A nanobody against the MADF domain-containing protein of Acanthoscelides obtectus

The starting design, a 126-residue nanobody, sat with all three CDR loops against a mostly helical surface of the MADF domain-containing protein from Acanthoscelides obtectus. The structures and binding outcomes here were all computed, with no affinity measurements behind them.

Target (possibly one domain of the protein): MNHLKIDTELLISAIESKNCIWDIACDEYKNRDIKNAAFLEVAAVVVHEFDRLSEKEKHETVLLIQKRWKTARDAYVRDRAKL

Starting design: QVQLVESGGGPVEAGGSLRLSCAASGRTSSTYRVAWFRQAPGKEREFLSVLWWAVGSASIADSVKGRFTMSRDPAKITVYLQMNGLKPEDTAVYYCAAIRRPLFGRRPTPESYDDWGQGTQVTVSS

Backbone model:
């Protein structure tokens, strides 16, 4: 797989649009299957031609996105002073 | 900076429908959130809906959920507000606005938005 470049602003925008990924008040937040489906949708937005990747490549790409979100999450969700 | 122009307002009878358009030009970006607000005479601007441009999905305020929907046309760089079942209480100037900063559930206030259209009047008669 070639080096994937993901635009951080685009990634954050796509994740923000999916409440189940970040909003603990959302009922779907505790549902692993719903969150995994949401991350697949995020991947399709931020990765060029995501649908053409093999299943293994899709899986690895989603894991990368989840890891980047874990790293960034506190800056966007916990710090409510950042508008 | 993005330039926003609303259109599609006008008089409509109660129970009727209108579709508002917000056409974007200038420095557009796929990271924009585009929102609709309205302001009735003597009231503060009220948040109605927001669309995440990159995804095309939208969130609608509870006060108009079920009557209003939001969508986009990427080819025209335009977002729409479809308003059904209009009531005299919907009479207002309708504005679109854009912001690049993420909110993550923080209250969508007018002060959060960087770029605004000039507004389009909607007048609903009984």
């Amino acid at each position: 797989m070639n080096h994937l470049k993901i635009d951080t602003e685009l990634l954050i925008s796509a994740i923000e649009s999916k409440n189940c990924i970040w909003d603990i008040a959302c009922d779907e937040y505790k549902n692993r299957d719903i969150k995994n489906a949401a991350f697949l949708e995020v991947a399709a937005v931020v990765v060029h031609e995501f649908d053409r990747l093999s299943e293994k490549e899709k899986h690895e790409t989603v894991l990368l996105i989840q890891k980047r979100w874990k790293t960034a999450r506190d800056a966007y969700v916990r710090d409510r002073a950042k508008l | 900076q993005v330039q926003l122009v609303e259109s599609g307002g006008g008089p409509v009878e109660a129970g009727g429908s209108l579709r508002l358009s917000c056409a974007a030009s200038g420095r557009t970006s796929s990271t924009y959130r585009v929102a609709w607000f309205r302001q009735a005479p003597g009231k503060e601007r009220e948040f109605l809906s927001v669309l995440w441009w990159a995804v095309g999905s939208a969130s609608i305020a509870d006060s108009v959920k079920g009557r209003f929907t939001m969508s986009r046309d990427p080819a025209k760089i335009t977002v729409y507000l479809q308003m059904n079942g209009l009531k005299p209480e919907d009479t207002a100037v309708y504005y679109c606005a854009a912001i690049r900063r993420p909110l993550f559930g923080r209250r969508p206030t007018p002060e959060s938005y960087d770029d605004w259209g000039q507004g389009t009047q909607v007048t609903v008669s009984s």

Numbering runs sequentially along each chain, not by an antibody scheme. In CDR1, Thr31 lay against target Glu9 and Leu10, and Arg33 formed a salt bridge with target Glu16. In CDR2, Trp52 hydrogen-bonded to that glutamate, and Val55 met target Ala14 and Val45. In CDR3, Arg100 paired with target Glu9, Pro102 rested on target Ile12 and Tyr76, and Phe104 lay among largely hydrophobic side chains.

Mutant 1. L103Y replaced a CDR3 leucine whose backbone hydrogen-bonded to target Glu16. The mutant's predicted binding fell below that of the starting design, which remained the parent sequence. Tyr103 kept the bond, but binder Arg33, Arg100 and Phe104 lost contact with target Ser13, Glu9 and Val77, respectively. The tyrosine may have unsettled its neighbours without adding a contact.

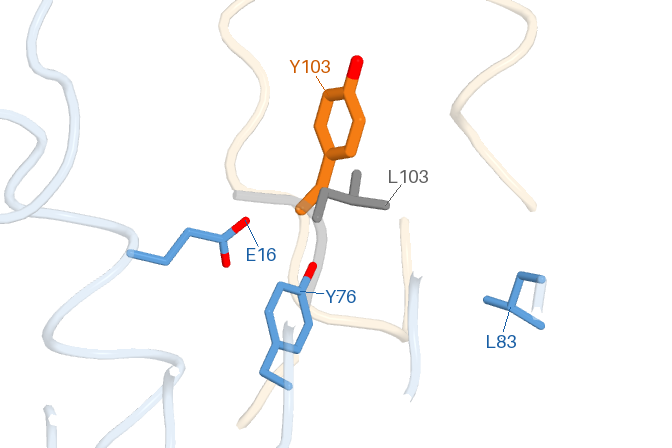
L103Y with target Glu16, Tyr76 and Leu83, showing the old side chain in gray, the new in orange and the target residues in blue. In every panel, a dashed line is a polar contact in that particular model; a bond that most other predictions lack is treated as absent in the text.

Mutant 2. R33N/W52R changed two binder side chains that held target Glu16 and also touched target Ser13 and Ser17, respectively. With these edits, the binder was expected to grip far more loosely than the parent sequence. No reliable pose emerged. Losing the salt bridge and the broad indole surface together was a plausible cause, though neither was tested alone.

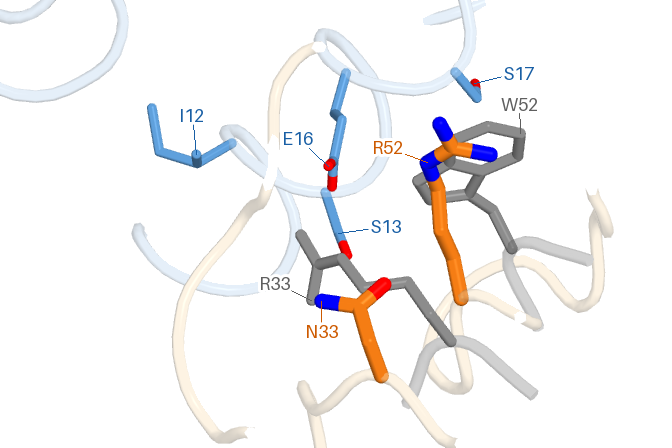
R33N/W52R with target Ile12, Ser13, Glu16 and Ser17.

Mutant 3. T31M/V55I enlarged binder Thr31, which touched target Glu9 and Leu10, and binder Val55, which touched target Ala14 and Val45. The pair appeared to impair predicted binding severely. The binder could not be placed with confidence, so crowding at either site was only a guess.

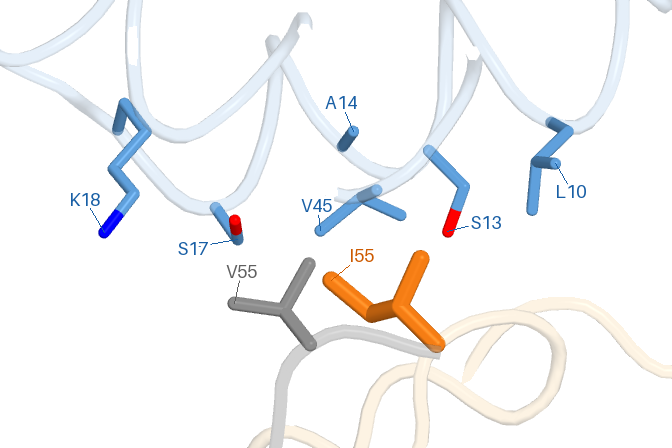
V55I with target Leu10, Ser13, Ala14, Ser17, Lys18 and Val45.

Mutant 4. L103F replaced the leucine that held target Glu16 through its backbone. This binder was predicted to outbind the parent sequence and took its place. Phe103 kept the bond and also leaned on the glutamate, while binder Trp52 gained target Ser13 and binder Val55 gained target Ser17. Binder Phe104 lost target Ile15, and binder Arg106 lost its bond to the backbone of target Tyr76. The ring probably added useful packing; since tyrosine had fared worse, a hydroxyl seemed unwelcome here.

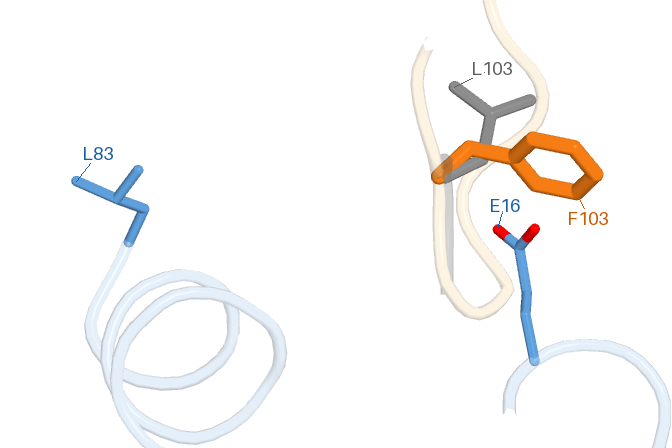
L103F with target Glu16 and Leu83.

Mutant 5. G105R put arginine in place of a CDR3 glycine that grazed target Trp22. Its modelled binding fell far short of the parent sequence's. Arg105 hydrogen-bonded to the backbone of target Leu83, and binder Val55 lost target Ser17. This small exchange did not explain so large a drop.

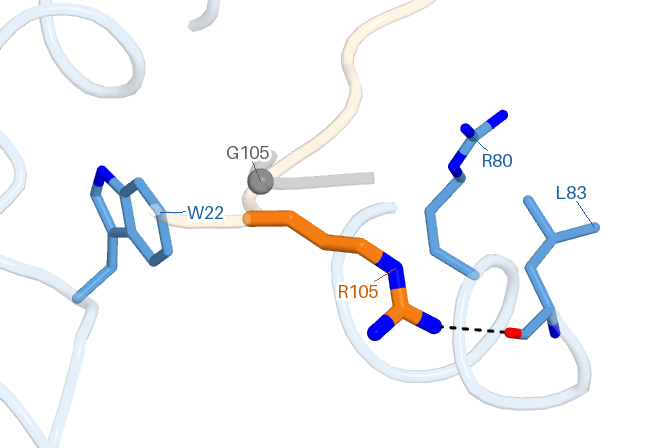
G105R with target Trp22, Arg80 and Leu83.

Mutant 6. G105R/S112N combined the same edit beside target Trp22 with one at a CDR3 serine that had no lasting target contact. So edited, the binder was expected to hold more loosely than the parent sequence. Arg105 only brushed target Trp22 and Arg80, Asn112 stayed off the interface, and binder Val55 again lost target Ser17. The penalty was smaller than for G105R alone, perhaps because Asn112 influenced the loop's shape.

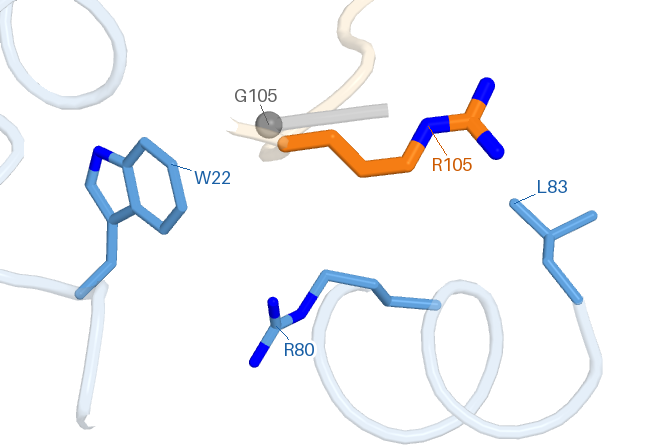
G105R with target Trp22, Arg80 and Leu83.

Mutant 7. S30H/R106G changed two binder residues in faint contact with target Leu10 and Arg80, respectively. The edits appeared to weaken computed binding greatly. There was no dependable pose to inspect. Glycine may have made CDR3 too flexible, or histidine may have crowded CDR1.

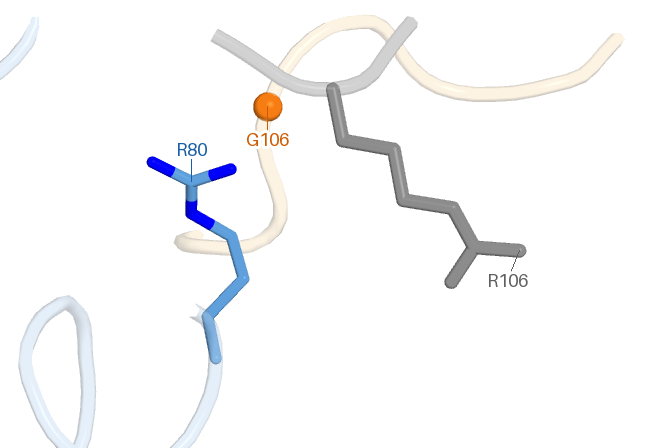
R106G laid onto the parent sequence's pose, with target Arg80.

Mutant 8. V55I/F104M altered binder Val55, which touched target Ala14, Ser17 and Val45, and binder Phe104, which lay against target Ile12, Glu16, Trp22, Trp69 and Tyr76. This binder was predicted to trail the parent sequence by a wide margin. The pose shifted, bringing Ile55 onto target Leu10, Ser13 and Ala14. Met104 reached target Arg73 but lost target Trp22 and the backbone bonds to target Glu16 and Arg80. New contacts, including a salt bridge from binder Arg107 to target Asp23, apparently could not offset the disturbed fit, which either edit might have caused.

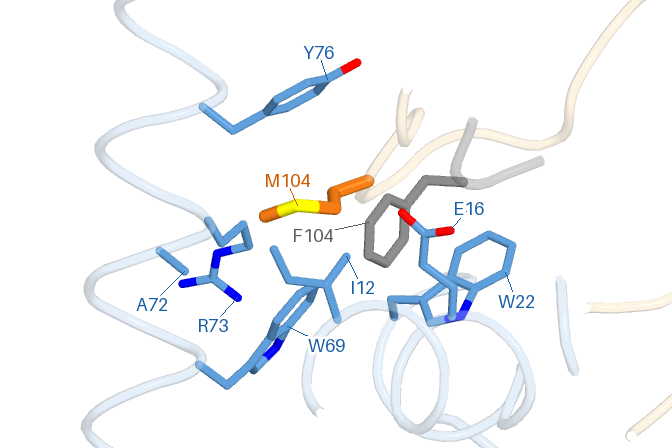
F104M with target Ile12, Glu16, Trp22, Trp69, Ala72, Arg73 and Tyr76.

Mutant 9. T31I/F104W enlarged binder Thr31, beside target Glu9 and Leu10, and binder Phe104, amid the target's aromatic cluster of Trp22, Trp69 and Tyr76. Predicted binding was far poorer than for the parent sequence. The pose was uncertain. The indole may have been too bulky, although both mutants that enlarged Thr31 had now fared badly too.

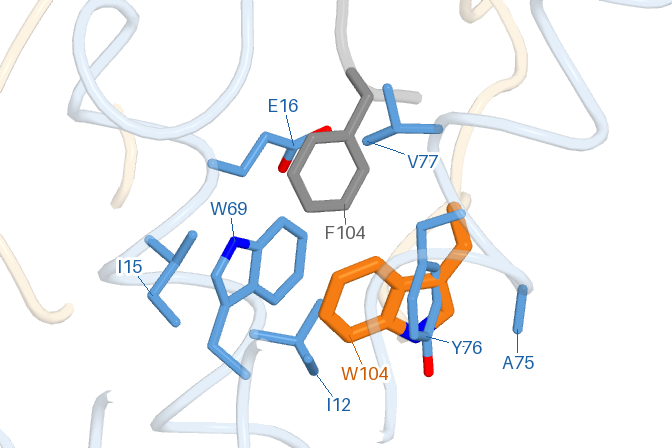
F104W laid onto the parent sequence's pose, with target Ile12, Ile15, Glu16, Trp69, Ala75, Tyr76 and Val77.

Mutant 10. S30A/V34Y changed two CDR1 residues: Ser30 skimmed target Leu10, and Val34 made no steady contact. With both edits, the binder was expected to grip more tightly, and it became the parent sequence. Ala30 still only skimmed that leucine, and Tyr34 did not engage the target. The contacts did not explain the gain; an indirect effect on loop support was possible.

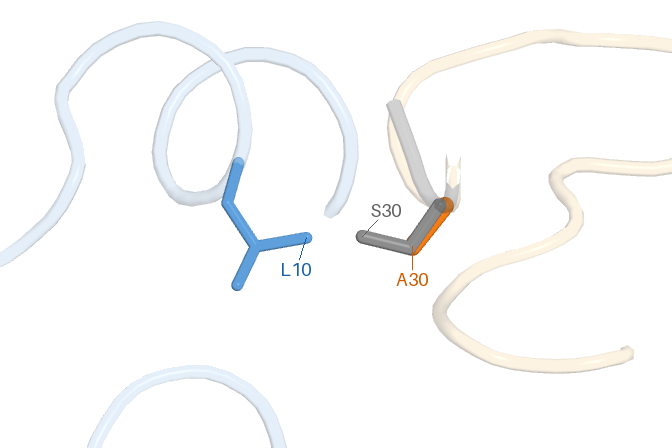
S30A with target Leu10.

Mutant 11. G105R/Y113V replaced the glycine that grazed target Trp22 and a CDR3 tyrosine with no stable target contact. The pair appeared to improve predicted binding and was carried into the parent sequence. Arg105 only grazed the same tryptophan and Val113 stayed off the interface, while binder Val55 picked up packing against target Val45. G105R had hurt earlier, so Val113 or the inherited S30A/V34Y may have changed how the loop accommodated it, but no mutant separated these possibilities.

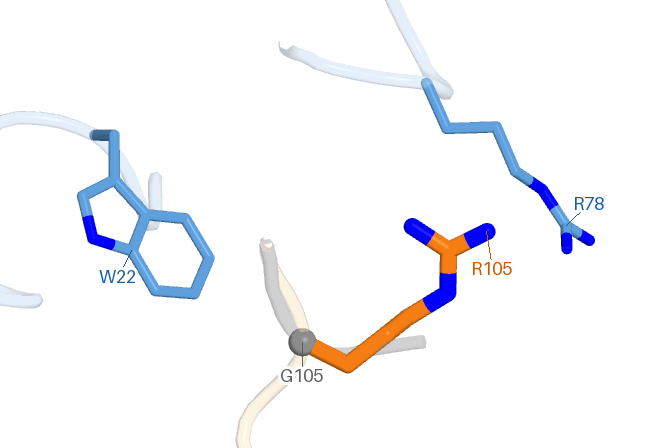
G105R with target Trp22 and Arg78.

Mutant 12. F104M/R105Y changed binder Phe104, which touched the target's aromatic cluster, Ile12, Glu16 and Val77, and binder Arg105, at the edge of target Trp22. This binder was computed to underperform the parent sequence badly. Met104 kept the backbone bond to target Glu16 but lost target Ile12 and Val77. Tyr105 settled against target Trp22 and Tyr76, and binder Val55 lost target Val45. Flexible methionine may have filled the site less well than a flat ring, though the tyrosine could have shared the blame.

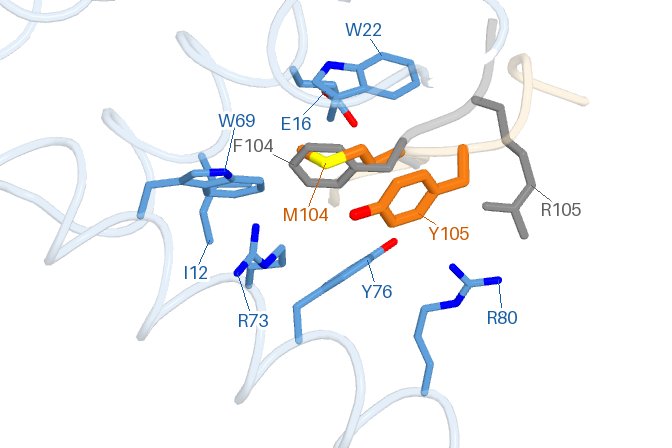
F104M/R105Y with target Ile12, Glu16, Trp22, Trp69, Arg73, Tyr76 and Arg80.

Mutant 13. F104Q put an amide in place of the ring facing the target's aromatic cluster. Its predicted binding lagged far behind the parent sequence's. No trustworthy pose was found. This single edit exposed the importance of Phe104, probably because a polar side chain could not replace its hydrophobic packing.

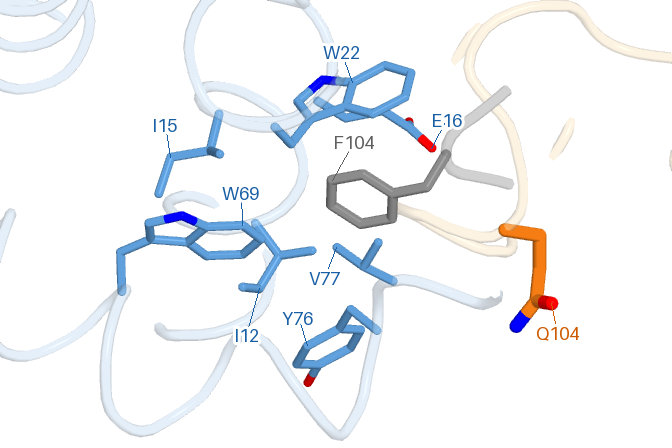
F104Q laid onto the parent sequence's pose, with target Ile12, Ile15, Glu16, Trp22, Trp69, Tyr76 and Val77.

Mutant 14. W52K/F104W replaced binder Trp52, which covered target Ser13, Glu16 and Ser17, and enlarged the ring in the target's aromatic cluster. Once these edits were made, the expected grip was far looser than the parent sequence's. The binder's placement was unresolved. Lysine could in principle pair with the glutamate but lacked the indole's broad face, and Trp104 may again have been oversized.

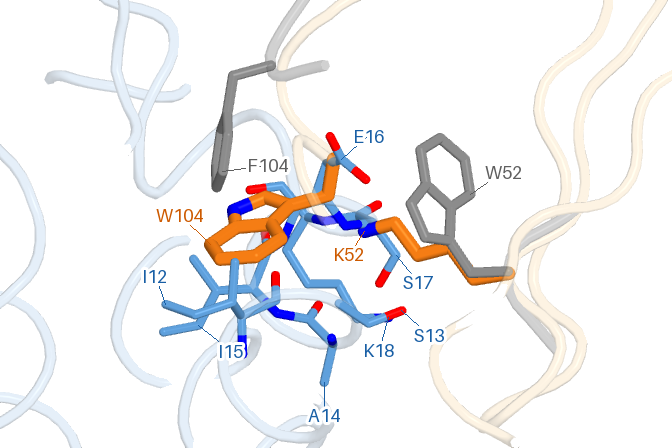
W52K/F104W laid onto the parent sequence's pose, with target Ile12, Ser13, Ala14, Ile15, Glu16, Ser17 and Lys18.

Mutant 15. F103Y/F104T changed both CDR3 phenylalanines whose backbones bonded to target Glu16. The edits appeared to damage modelled binding heavily. No convincing pose remained. Either could have contributed, since tyrosine at 103 had already fared poorly and threonine offered little hydrophobic surface at 104.

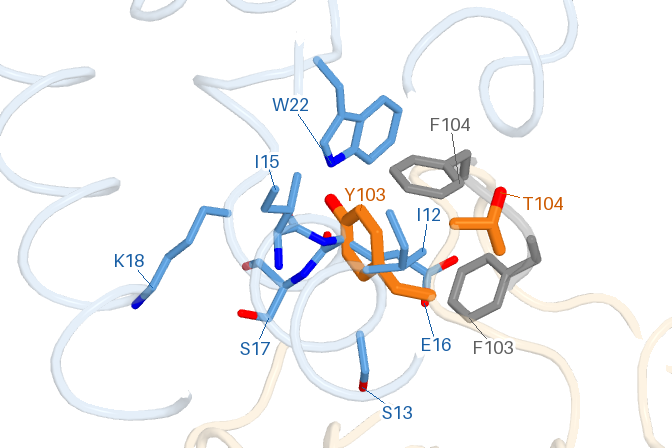
F103Y/F104T laid onto the parent sequence's pose, with target Ile12, Ser13, Ile15, Glu16, Ser17, Lys18 and Trp22.

Mutant 16. F104Y added a hydroxyl to the binder ring lying against target Ile12, Trp22, Trp69 and Tyr76. This binder was predicted to do far worse than the parent sequence. It had no well-defined pose. Aromatic character was apparently insufficient, and the site may have lacked room or a hydrogen-bond partner for the hydroxyl.

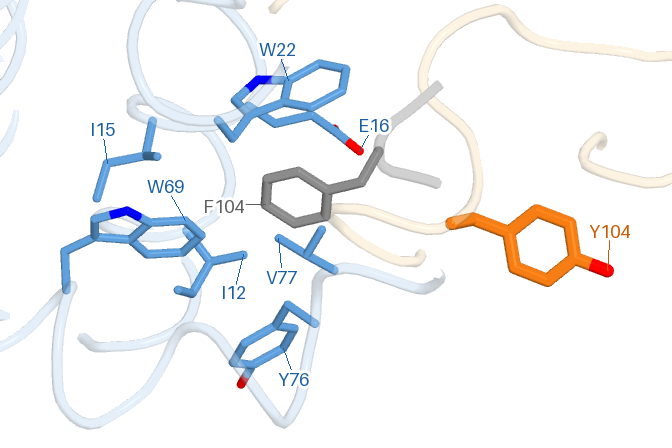
F104Y laid onto the parent sequence's pose, with target Ile12, Ile15, Glu16, Trp22, Trp69, Tyr76 and Val77.

Mutant 17. F104P/R106N replaced binder Phe104, with its hydrophobic contacts and backbone bond to target Glu16, and binder Arg106, which lightly touched target Trp22 and Asp23. Computed binding came out far below the parent sequence's. The complex could not be modelled reliably. Proline removed both the aromatic ring and the backbone NH, a likely cause, although Asn106 was not tested separately.

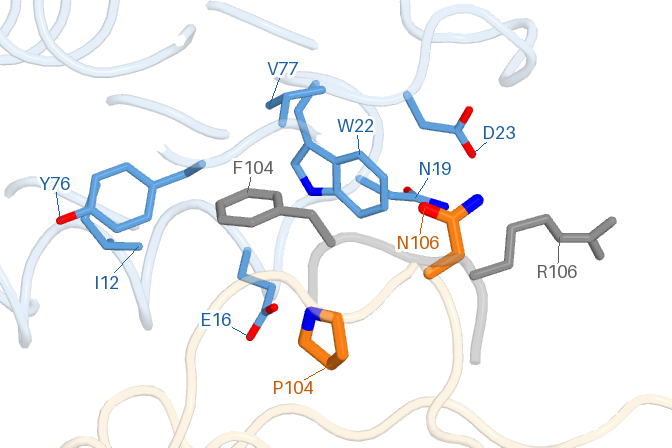
F104P/R106N laid onto the parent sequence's pose, with target Ile12, Glu16, Asn19, Trp22, Asp23, Tyr76 and Val77.

The best design was mutant 11, carrying S30A/V34Y/L103F/G105R/Y113V. Its interface was modelled confidently, and it was predicted to bind far better than the starting design.

Final design: QVQLVESGGGPVEAGGSLRLSCAASGRTSATYRYAWFRQAPGKEREFLSVLWWAVGSASIADSVKGRFTMSRDPAKITVYLQMNGLKPEDTAVYYCAAIRRPFFRRRPTPESVDDWGQGTQVTVSS

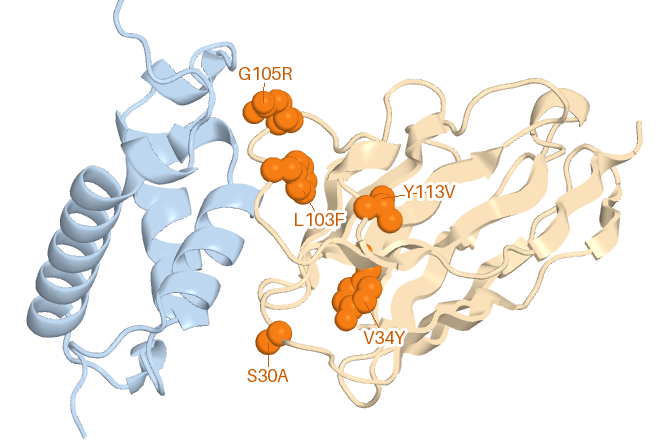
The whole final complex, with the target in pale blue, the binder in pale orange and the side chains changed from the start as orange spheres.

The predictions favored a binder that surrounded target Glu16 and filled the hydrophobic site beside it. The glutamate was held by binder Arg33's salt bridge, Trp52's hydrogen bond and the backbone at 103 and 104. The site formed by target Ile12, Trp22, Trp69, Tyr76 and Val77 favored phenylalanine at binder position 104, where every replacement, alone or paired, fared far worse. Phenylalanine was also preferred at 103, and the compact binder residues Thr31, Val55 and Pro102 completed the packing. The predictions argued against hydroxyls on either phenylalanine, replacing Arg33 and Trp52 together, or enlarging Thr31 and Val55 together. Peripheral edits were supported only as the pairs S30A/V34Y and, on that background, G105R/Y113V.